How does a small protein hold on to a surface that is greasy in one place and crowded with arginines in the next? That is the problem posed by this target, a crossover junction endodeoxyribonuclease from unclassified Caudoviricetes, shown here perhaps as only one domain. Enzymes of this kind cut branched DNA. The binder is a minibinder of 74 residues, built from four helices. Structures and binding effects alike are computed here, not measured, and whether any of these designs really binds is unknown.

The target's sequence: MTIEFTVPYPVRKSAWTKRYGFNAYWAGKKPCVRAADARDLEALVRLCLRQQGIPVRLFEKPVTISFWHNTRMDIDNHAAIEKMTVDAIKGWLLRNDDRRHYREKHSFFHDENYMRVVISDEA

The starting binder: QRRRSPAERDRRMMAILAQLLSGDSEARREALAELVSGSFNLEERAAVERGDGRVLADLEARLIRMARFYAEEQ

This is the structural model for those sequences.
Amino acid sequence: MTIEFTVPYPVRKSAWTKRYGFNAYWAGKKPCVRAADARDLEALVRLCLRQQGIPVRLFEKPVTISFWHNTRMDIDNHAAIEKMTVDAIKGWLLRNDDRRHYREKHSFFHDENYMRVVISDEA
Amino acid sequence: QRRRSPAERDRRMMAILAQLLSGDSEARREALAELVSGSFNLEERAAVERGDGRVLADLEARLIRMARFYAEEQ
Repeated sequence: MTIEFTVPYPVRKSAWTKRYGFNAYWAGKKPCVRAADARDLEALVRLCLRQQGIPVRLFEKPVTISFWHNTRMDIDNHAAIEKMTVDAIKGWLLRNDDRRHYREKHSFFHDENYMRVVISDEA
Repeated sequence: QRRRSPAERDRRMMAILAQLLSGDSEARREALAELVSGSFNLEERAAVERGDGRVLADLEARLIRMARFYAEEQ
């Protein structure tokens, strides 16, 4: 099974990287602010799932998740965004994010004005 | 049924967020109805079914904050 969804960037894409880039998220925030910011992004990701007609259906086999970004950050600085996105799909597409359920992660760049996420158990 | 393009799906999400920020109570009511209809994961759905009214209120508050974040020009 392969599921694809997208998360659009805000009007100012720099606001996205300023709030959720790896350094700003982990080094620049207190833990309670970090948790609140993560929960807010998770709610937005679930709205994207709903609006894109992605039904609640848990993968039964281990998955690979691939991400495509279009920001100026180095690819590894998207790790916090990717973590929060995976947290958002728990209880919707994933039962859990441990190694028995989530085996591989891949990160890419693309030129589109959104983050693309692909979840597959067919690898 | 024809699948919407990524751009069309993005506009729908942005429209819902704009409705949540609207001063028009009808528009906000329409956005909240859409959230209630299916924006919950399995655990949230179960809590709503048990009568926990905070689940929708928490979702609305988070999406209002995200709507403000998404609309900022500076």

On the target, Pro8, Pro10, Leu44 and Leu47 offer nonpolar surface, and Trp16 and Tyr114 add aromatic rings. Around them sit charges: Arg39, Arg46 and Arg50 are positive, while Glu4, Asp40 and Glu112 are negative. A binder side chain therefore meets very different neighbours from one helical turn to the next. In each round, one or two substitutions are made to the best design so far, and the result replaces it only if it is predicted to be better.

The first round is Glu44Gln, in binder helix 3. Glu44 forms a salt bridge with target Arg46. The substitution is predicted to be beneficial, by a plain margin, and it is carried forward. Gln44 gives up the charge but still hydrogen-bonds to Arg46. A neutral polar side chain evidently can serve this arginine, though the contacts don't show why it should do better than a charged one.

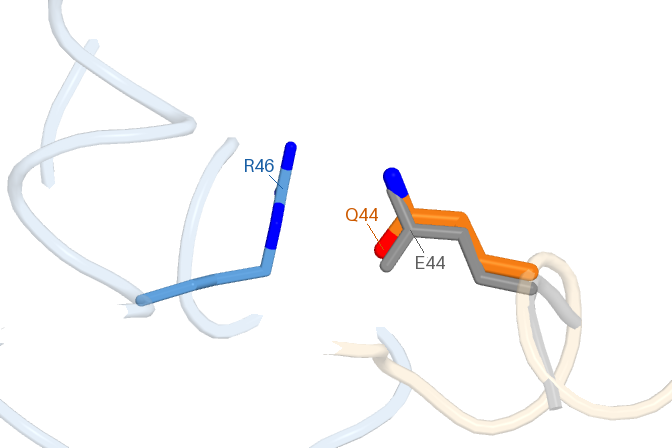
Close-up of Glu44Gln beside target Arg46, with the old side chain in gray, the new one in orange and the target in blue. These views use one predicted model apiece and draw its polar contacts as dashes; the description keeps to bonds found in a majority of the models.

The next round pairs Arg9Gly in helix 1 with Tyr70Gln in helix 4. Arg9 forms a salt bridge with target Glu4 and a hydrogen bond with Gln52. Tyr70 lies against Pro8, Tyr9, Pro10 and Leu44, and its side chain hydrogen-bonds to the backbone of Pro8. Together the two are predicted to diminish binding severely, so the best design so far stays. Gly9 has no side chain with which to replace the charge pairing, and Gln70 keeps the hydrogen bond but loses Pro8 and Tyr9 as packing partners. The likely cost is lost charge and lost aromatic surface, in shares this round can't separate.

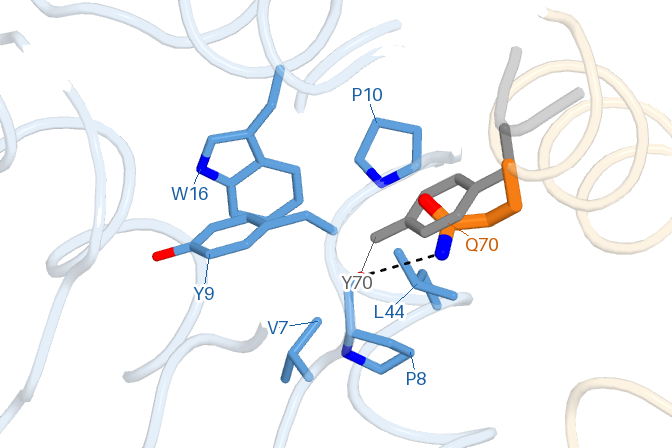
Close-up of Tyr70Gln, with target residues Val7, Pro8, Tyr9, Pro10, Trp16 and Leu44.

Now take Arg45Thr in helix 3 with Arg62Met in helix 4. Arg45 rests on target Val56; Arg62 reaches Arg39, Asp40 and Ala43. The predicted effect is strongly negative, and the pair is dropped. Thr45 makes no lasting contact with the target, and Met62 keeps only Ala43. Methionine has no charge to offer Asp40, which may be part of the loss.

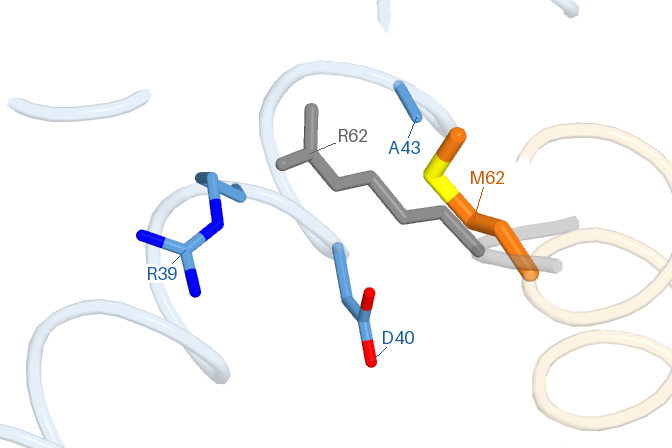
Close-up of Arg62Met, with target residues Arg39, Asp40 and Ala43.

Met13Leu and Arg45Tyr come together in the following round. Met13, in helix 1, touches target Pro8, Leu47, Cys48 and Gln51, while Arg45 again covers Val56. A large predicted loss follows, and the best design so far is unchanged. The model doesn't settle on a reliable placement for this variant, so there are no new contacts to interpret, and neither substitution can be singled out.

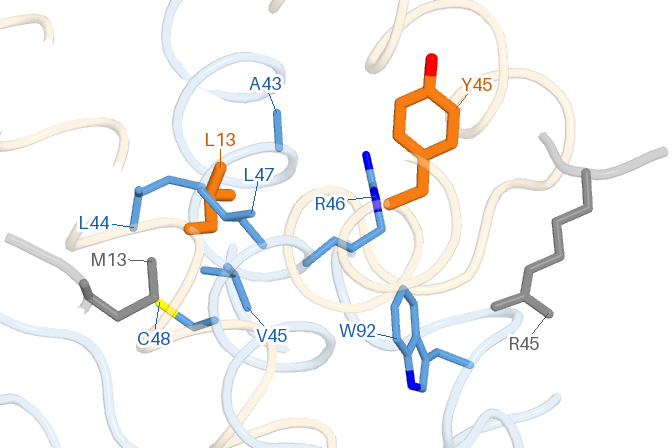
Close-up of Met13Leu and Arg45Tyr, the variant laid onto the earlier design's pose, with target residues Ala43, Leu44, Val45, Arg46, Leu47, Cys48 and Trp92.

Arg9Gln is next, alongside Met66Ser in helix 4. Arg9 has the same partners as before, Glu4 and Gln52; Met66 covers target Asp40, Leu41 and Leu44. This pair is predicted to be deleterious, plainly though not drastically, and is not kept. Gln9 still touches Gln52 but no longer pairs with Glu4, and Ser66 only grazes Asp40 and Leu44. Serine is probably too small and too polar to replace methionine's nonpolar cover, but the lost charge at position 9 may matter as well.

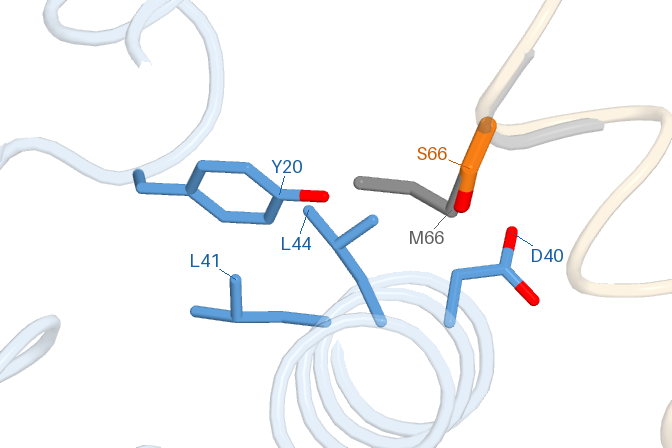
Close-up of Met66Ser, with target residues Tyr20, Asp40, Leu41 and Leu44.

Tyr70Leu stands alone in its round, which makes it more informative. Tyr70 combines broad contact with the two prolines and a side-chain hydrogen bond to the backbone of Pro8. The substitution brings a plain predicted loss, and Tyr70 remains. Leu70 still meets Pro10 and Leu44, but its contact with Pro8 and Tyr9 is gone, and so is the hydrogen bond. Leucine is nonpolar and can't form that bond, a likely reason for the drop.

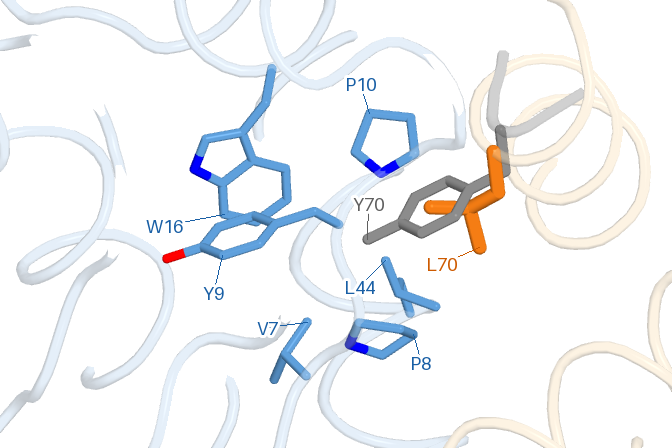
Close-up of Tyr70Leu, with target residues Val7, Pro8, Tyr9, Pro10, Trp16 and Leu44.

Leu17Asp is another single substitution, in helix 1, where Leu17 sits against target Leu44. It is predicted to diminish binding by a wide margin, and the best design so far stands. Asp17 holds no steady contact with the target. A negative charge is a poor match for nonpolar leucine, and that mismatch probably drives the result.

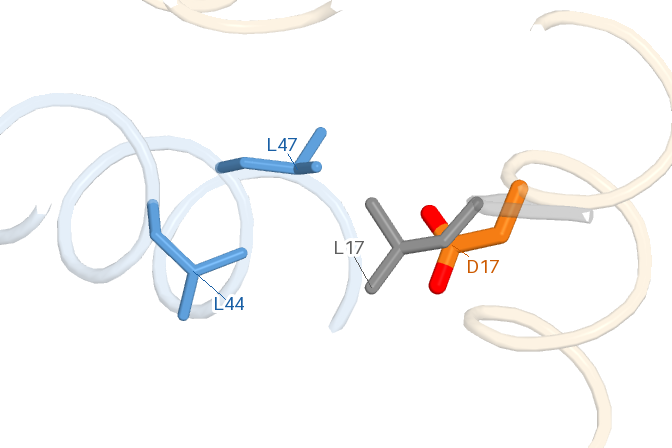
Close-up of Leu17Asp, with target residues Leu44 and Leu47.

In helix 4, Arg65Ile replaces a side chain that forms a salt bridge with target Asp40. The substitution is predicted to be neutral, so it isn't adopted. Ile65 still touches Asp40, without the charge pairing. Elsewhere, Met13, Ile16 and Leu17 gain contacts with Leu44 or Leu47, while Arg9 loses its salt bridge with Glu4. These shifts may roughly cancel.

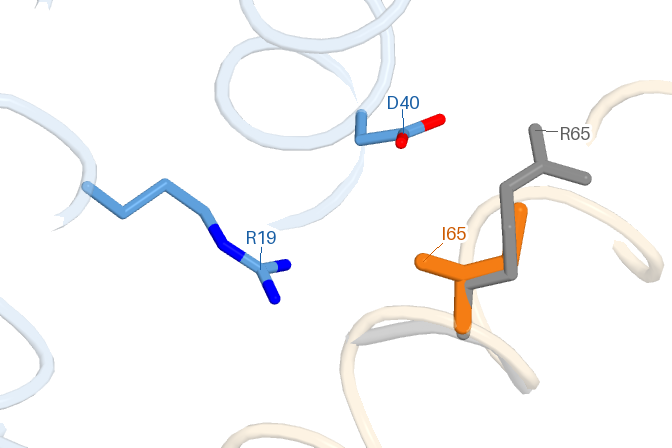
Close-up of Arg65Ile, with target residues Arg19 and Asp40.

Met13Leu returns, this time with Ser39Lys. Met13 has the partners already described, and Ser39, in helix 2, touches target Arg50. The predicted loss is large, and neither change is kept. Again the modelled placement is too uncertain to read contacts from. Putting a positive lysine near an arginine invites repulsion, which may contribute, but Met13Leu is present too.

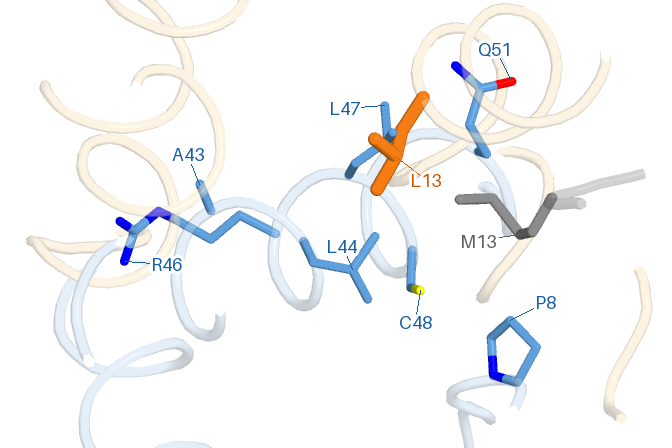
Close-up of Met13Leu, the variant laid onto the earlier design's pose, with target residues Pro8, Ala43, Leu44, Arg46, Leu47, Cys48 and Gln51.

Ala7Arg in helix 1 and Phe40Met in a loop make up the next round. Ala7 has only slight contact with target Tyr114, and Phe40 only slight contact with Val56 and Trp92. The pair is predicted to boost binding, a plain gain, and both substitutions join the best design so far. Arg7 now lies near Glu112, whose opposite charge may help, and Met40 keeps a light touch on Trp92. Which of the two matters more is unknown.

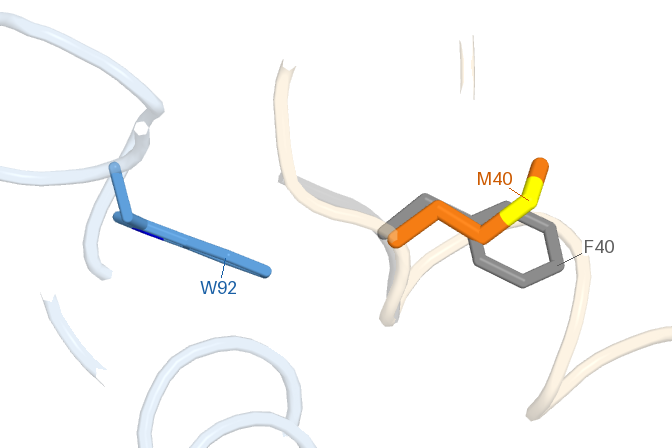
Close-up of Phe40Met beside target Trp92.

Ser39Arg and Met66Phe are introduced together. In the updated design Ser39 touches target Leu47, and Met66 covers Asp40, Leu41 and Leu44. Their predicted effect is heavily negative, and the best design so far is retained. No trustworthy placement emerges, so the contacts can't explain the loss. Both new side chains are much bulkier than the old, and crowding is one possibility.

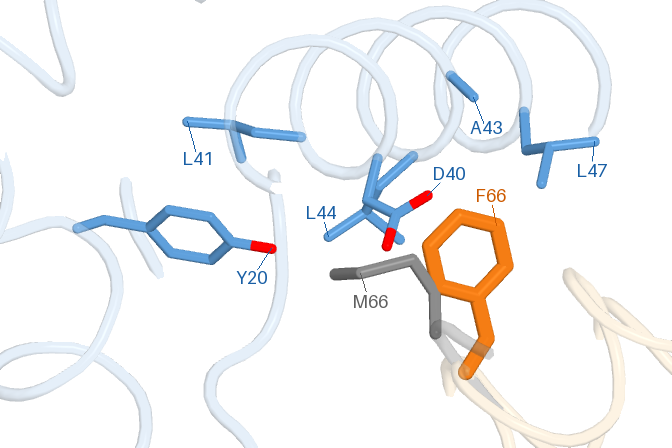
Close-up of Met66Phe, with target residues Tyr20, Asp40, Leu41, Ala43, Leu44 and Leu47.

Gln44Leu revisits helix 3, where Gln44 hydrogen-bonds to target Arg46. This lone substitution is predicted to be strongly deleterious, and Gln44 stays. Leu44 has no steady contact with the target, and Arg9 loses its links to Glu4 and Gln52. Leucine has nothing polar to offer an arginine, the likeliest reason, and new contacts from Met13, Ile16 and Leu17 don't make up for it.

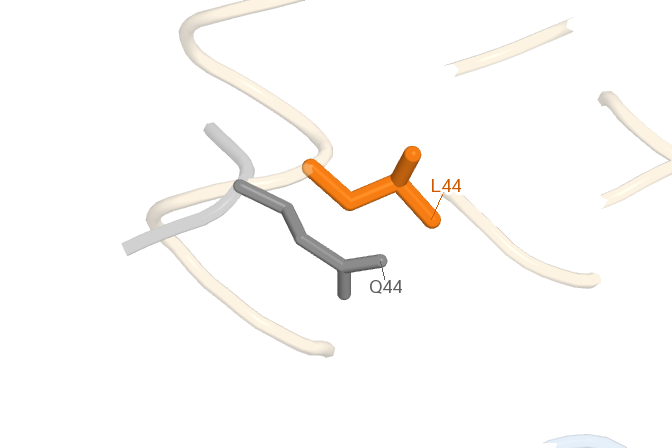
Close-up of Gln44Leu, the old binder laid onto the new pose, with no target residue close enough to be drawn.

Ser39Pro is combined with Leu59Gln in helix 4. Ser39 touches target Leu47, and Leu59 covers Ala43. A severe predicted loss results, and the pair is rejected. Pro39 meets Trp92 instead, and Gln59 scarcely reaches Ala43. Nearby, Asn41 loses its hydrogen bond to the backbone of Lys90, and Leu42 leaves Val56 and Leu58. Proline fits poorly within helices, so it may disturb this region, but Leu59Gln could share the blame.

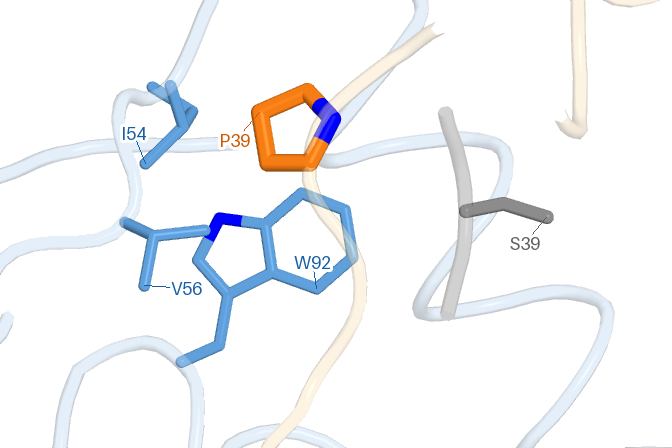
Close-up of Ser39Pro, the old binder laid onto the new pose, with target residues Ile54, Val56 and Trp92.

Glu34Ala, in helix 2, is made alone. Glu34 forms a salt bridge with target Arg50. Its removal is predicted to be neutral, and the best design so far keeps Glu34. Ala34 has only faint contact with Arg50. This salt bridge seems to add little to predicted binding, however attractive it looks.

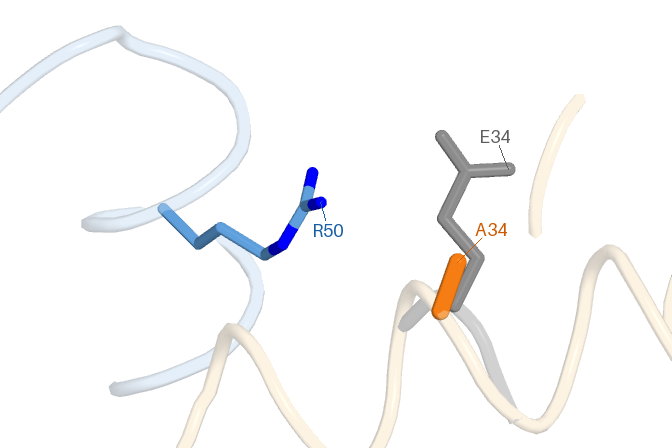
Close-up of Glu34Ala beside target Arg50.

Leu63Tyr in helix 4 is paired with Glu72Asp near the binder's end. Leu63 lies on target Ala43 and Leu47; Glu72 is at the edge of Val11 and Arg12. The outcome is a plain predicted loss, and neither is carried forward. Tyr63 keeps both partners, and Asp72 even gains a salt bridge with Arg12, so the contacts at these positions don't explain the result. Arg9, however, loses its links to Glu4 and Gln52, which may contribute.

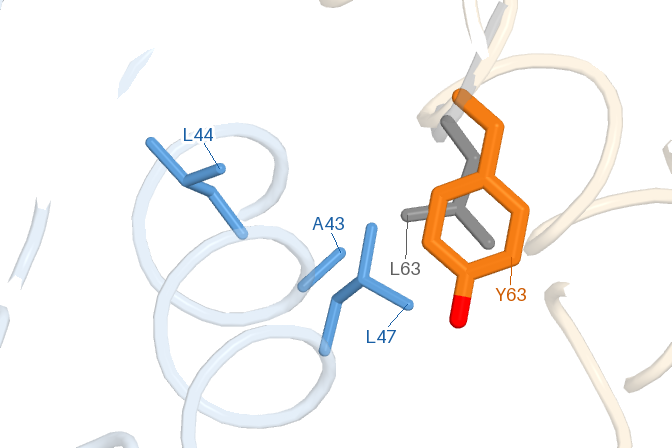
Close-up of Leu63Tyr, with target residues Ala43, Leu44 and Leu47.

The next pair is Asp10Ala in helix 1 and Leu56Tyr in helix 4. Asp10 touches target Pro8 and Tyr114, whereas Leu56 has no steady contact with the target. Together they are predicted to be beneficial, a plain gain, and both are carried forward. Ala10 keeps Tyr114, and Tyr56 still has no steady contact. Small, nonpolar alanine may suit an aromatic neighbour better than a charged side chain does, but the share owed to Leu56Tyr is unknown.

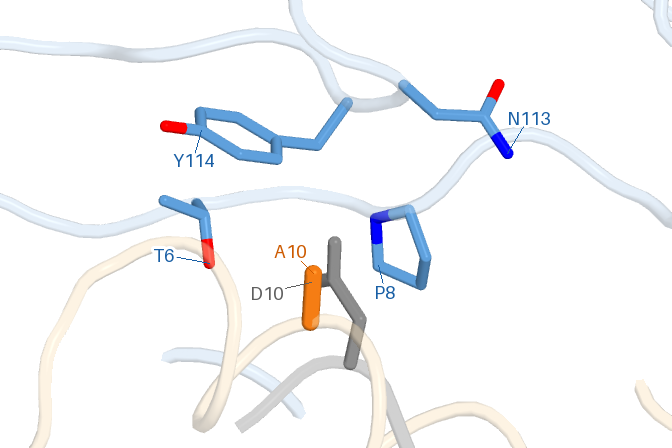
Close-up of Asp10Ala, with target residues Thr6, Pro8, Asn113 and Tyr114.

Arg9Gly and Tyr70Gln now meet this improved background. Arg9 still pairs with target Glu4 and Gln52, and Tyr70 now touches Trp16 as well as its earlier partners. The pair is again predicted to be deleterious, though less drastically than before, and is not kept. Gly9 has no steady contact, while Gln70 retains the hydrogen bond to the backbone of Pro8 and contact with Pro10 and Leu44. Loss of the arginine's charge is a likely contributor.

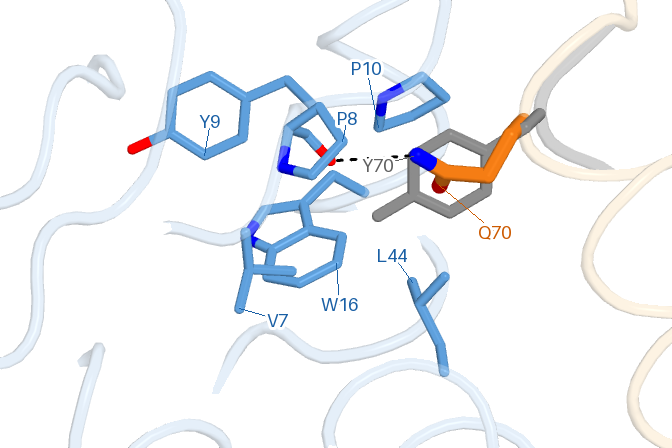
Close-up of Tyr70Gln in the Arg9Gly pair, with target residues Val7, Pro8, Tyr9, Pro10, Trp16 and Leu44.

Met13Thr is also tried with Tyr70Gln. Met13 touches target Pro8, Leu47, Cys48 and Gln51, and Tyr70 is placed as in the previous round. The predicted effect is neutral, and the best design so far remains. Thr13 keeps only Pro8, and Gln70 again holds its hydrogen bond. Such a loss of contact might be expected to cost more; new contacts from Leu17 to Leu47 and from Phe69 to Trp16 may compensate.

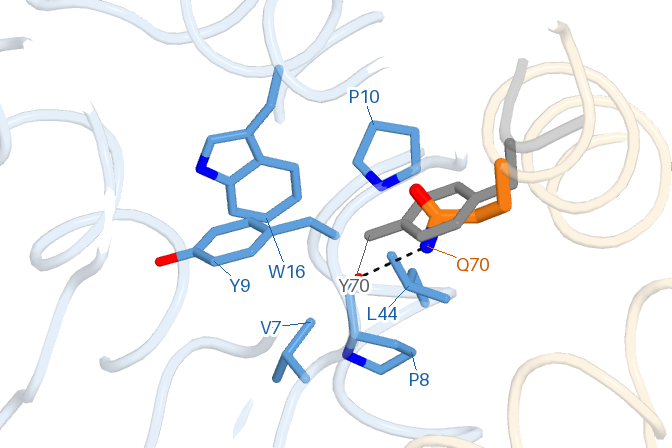
Close-up of Tyr70Gln in the Met13Thr pair, with target residues Val7, Pro8, Tyr9, Pro10, Trp16 and Leu44.

The best design overall is therefore the one carrying Glu44Gln, Ala7Arg, Phe40Met, Asp10Ala and Leu56Tyr, with a large predicted gain over the start. In its final model, Arg7 forms a salt bridge with target Glu112.

The best binder: QRRRSPRERARRMMAILAQLLSGDSEARREALAELVSGSMNLEQRAAVERGDGRVYADLEARLIRMARFYAEEQ

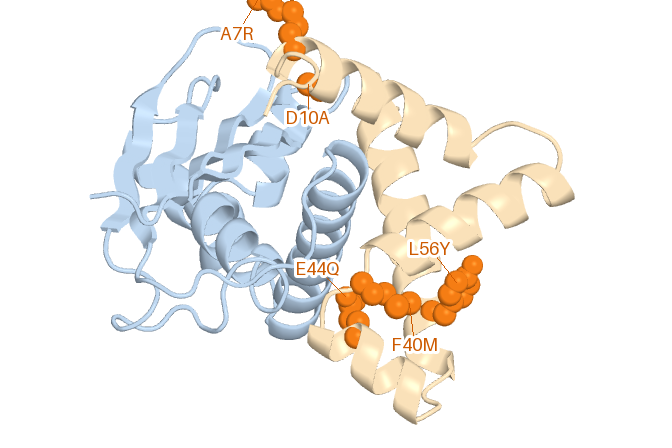
The whole final complex, with the target in pale blue, the binder in pale orange and the side chains that differ from the start as orange spheres.

What does this target want from a binder? The clearest answers come from substitutions made alone. The predictions favor a nonpolar side chain at position 17, facing target Leu44, and warn against a negative charge there. At position 44 they favor a polar side chain that can hydrogen-bond to Arg46: glutamine is predicted to beat glutamate, and leucine fares far worse than glutamine. At position 70 tyrosine is preferred to leucine, consistent with a need for a polar group near the backbone of Pro8. Glutamine keeps that hydrogen bond, and its results depend on its companion.

Other lessons are more tentative, because substitutions came in pairs. Keeping Arg9 near Glu4 looks wise, since every pair that removes it is predicted to lose. Keeping Met66 over Leu41 and Leu44, and Arg62 beside Asp40, is also the safer choice. Serine at position 39 is best left alone, as lysine, arginine and proline all appear in pairs with large predicted losses. Position 13 is less clear: leucine appears only in poor pairs, yet threonine is tolerated in a neutral one. Arginine at 7 and alanine at 10 belong to favorable pairs, but neither is proven on its own.

Finally, not every salt bridge earns its place. Those from Glu34 to Arg50 and from Arg65 to Asp40 can each be removed with little predicted change. The predictions favor matching each side chain to its immediate neighbour, nonpolar against the leucines and polar beside Arg46, over simply adding charge pairs.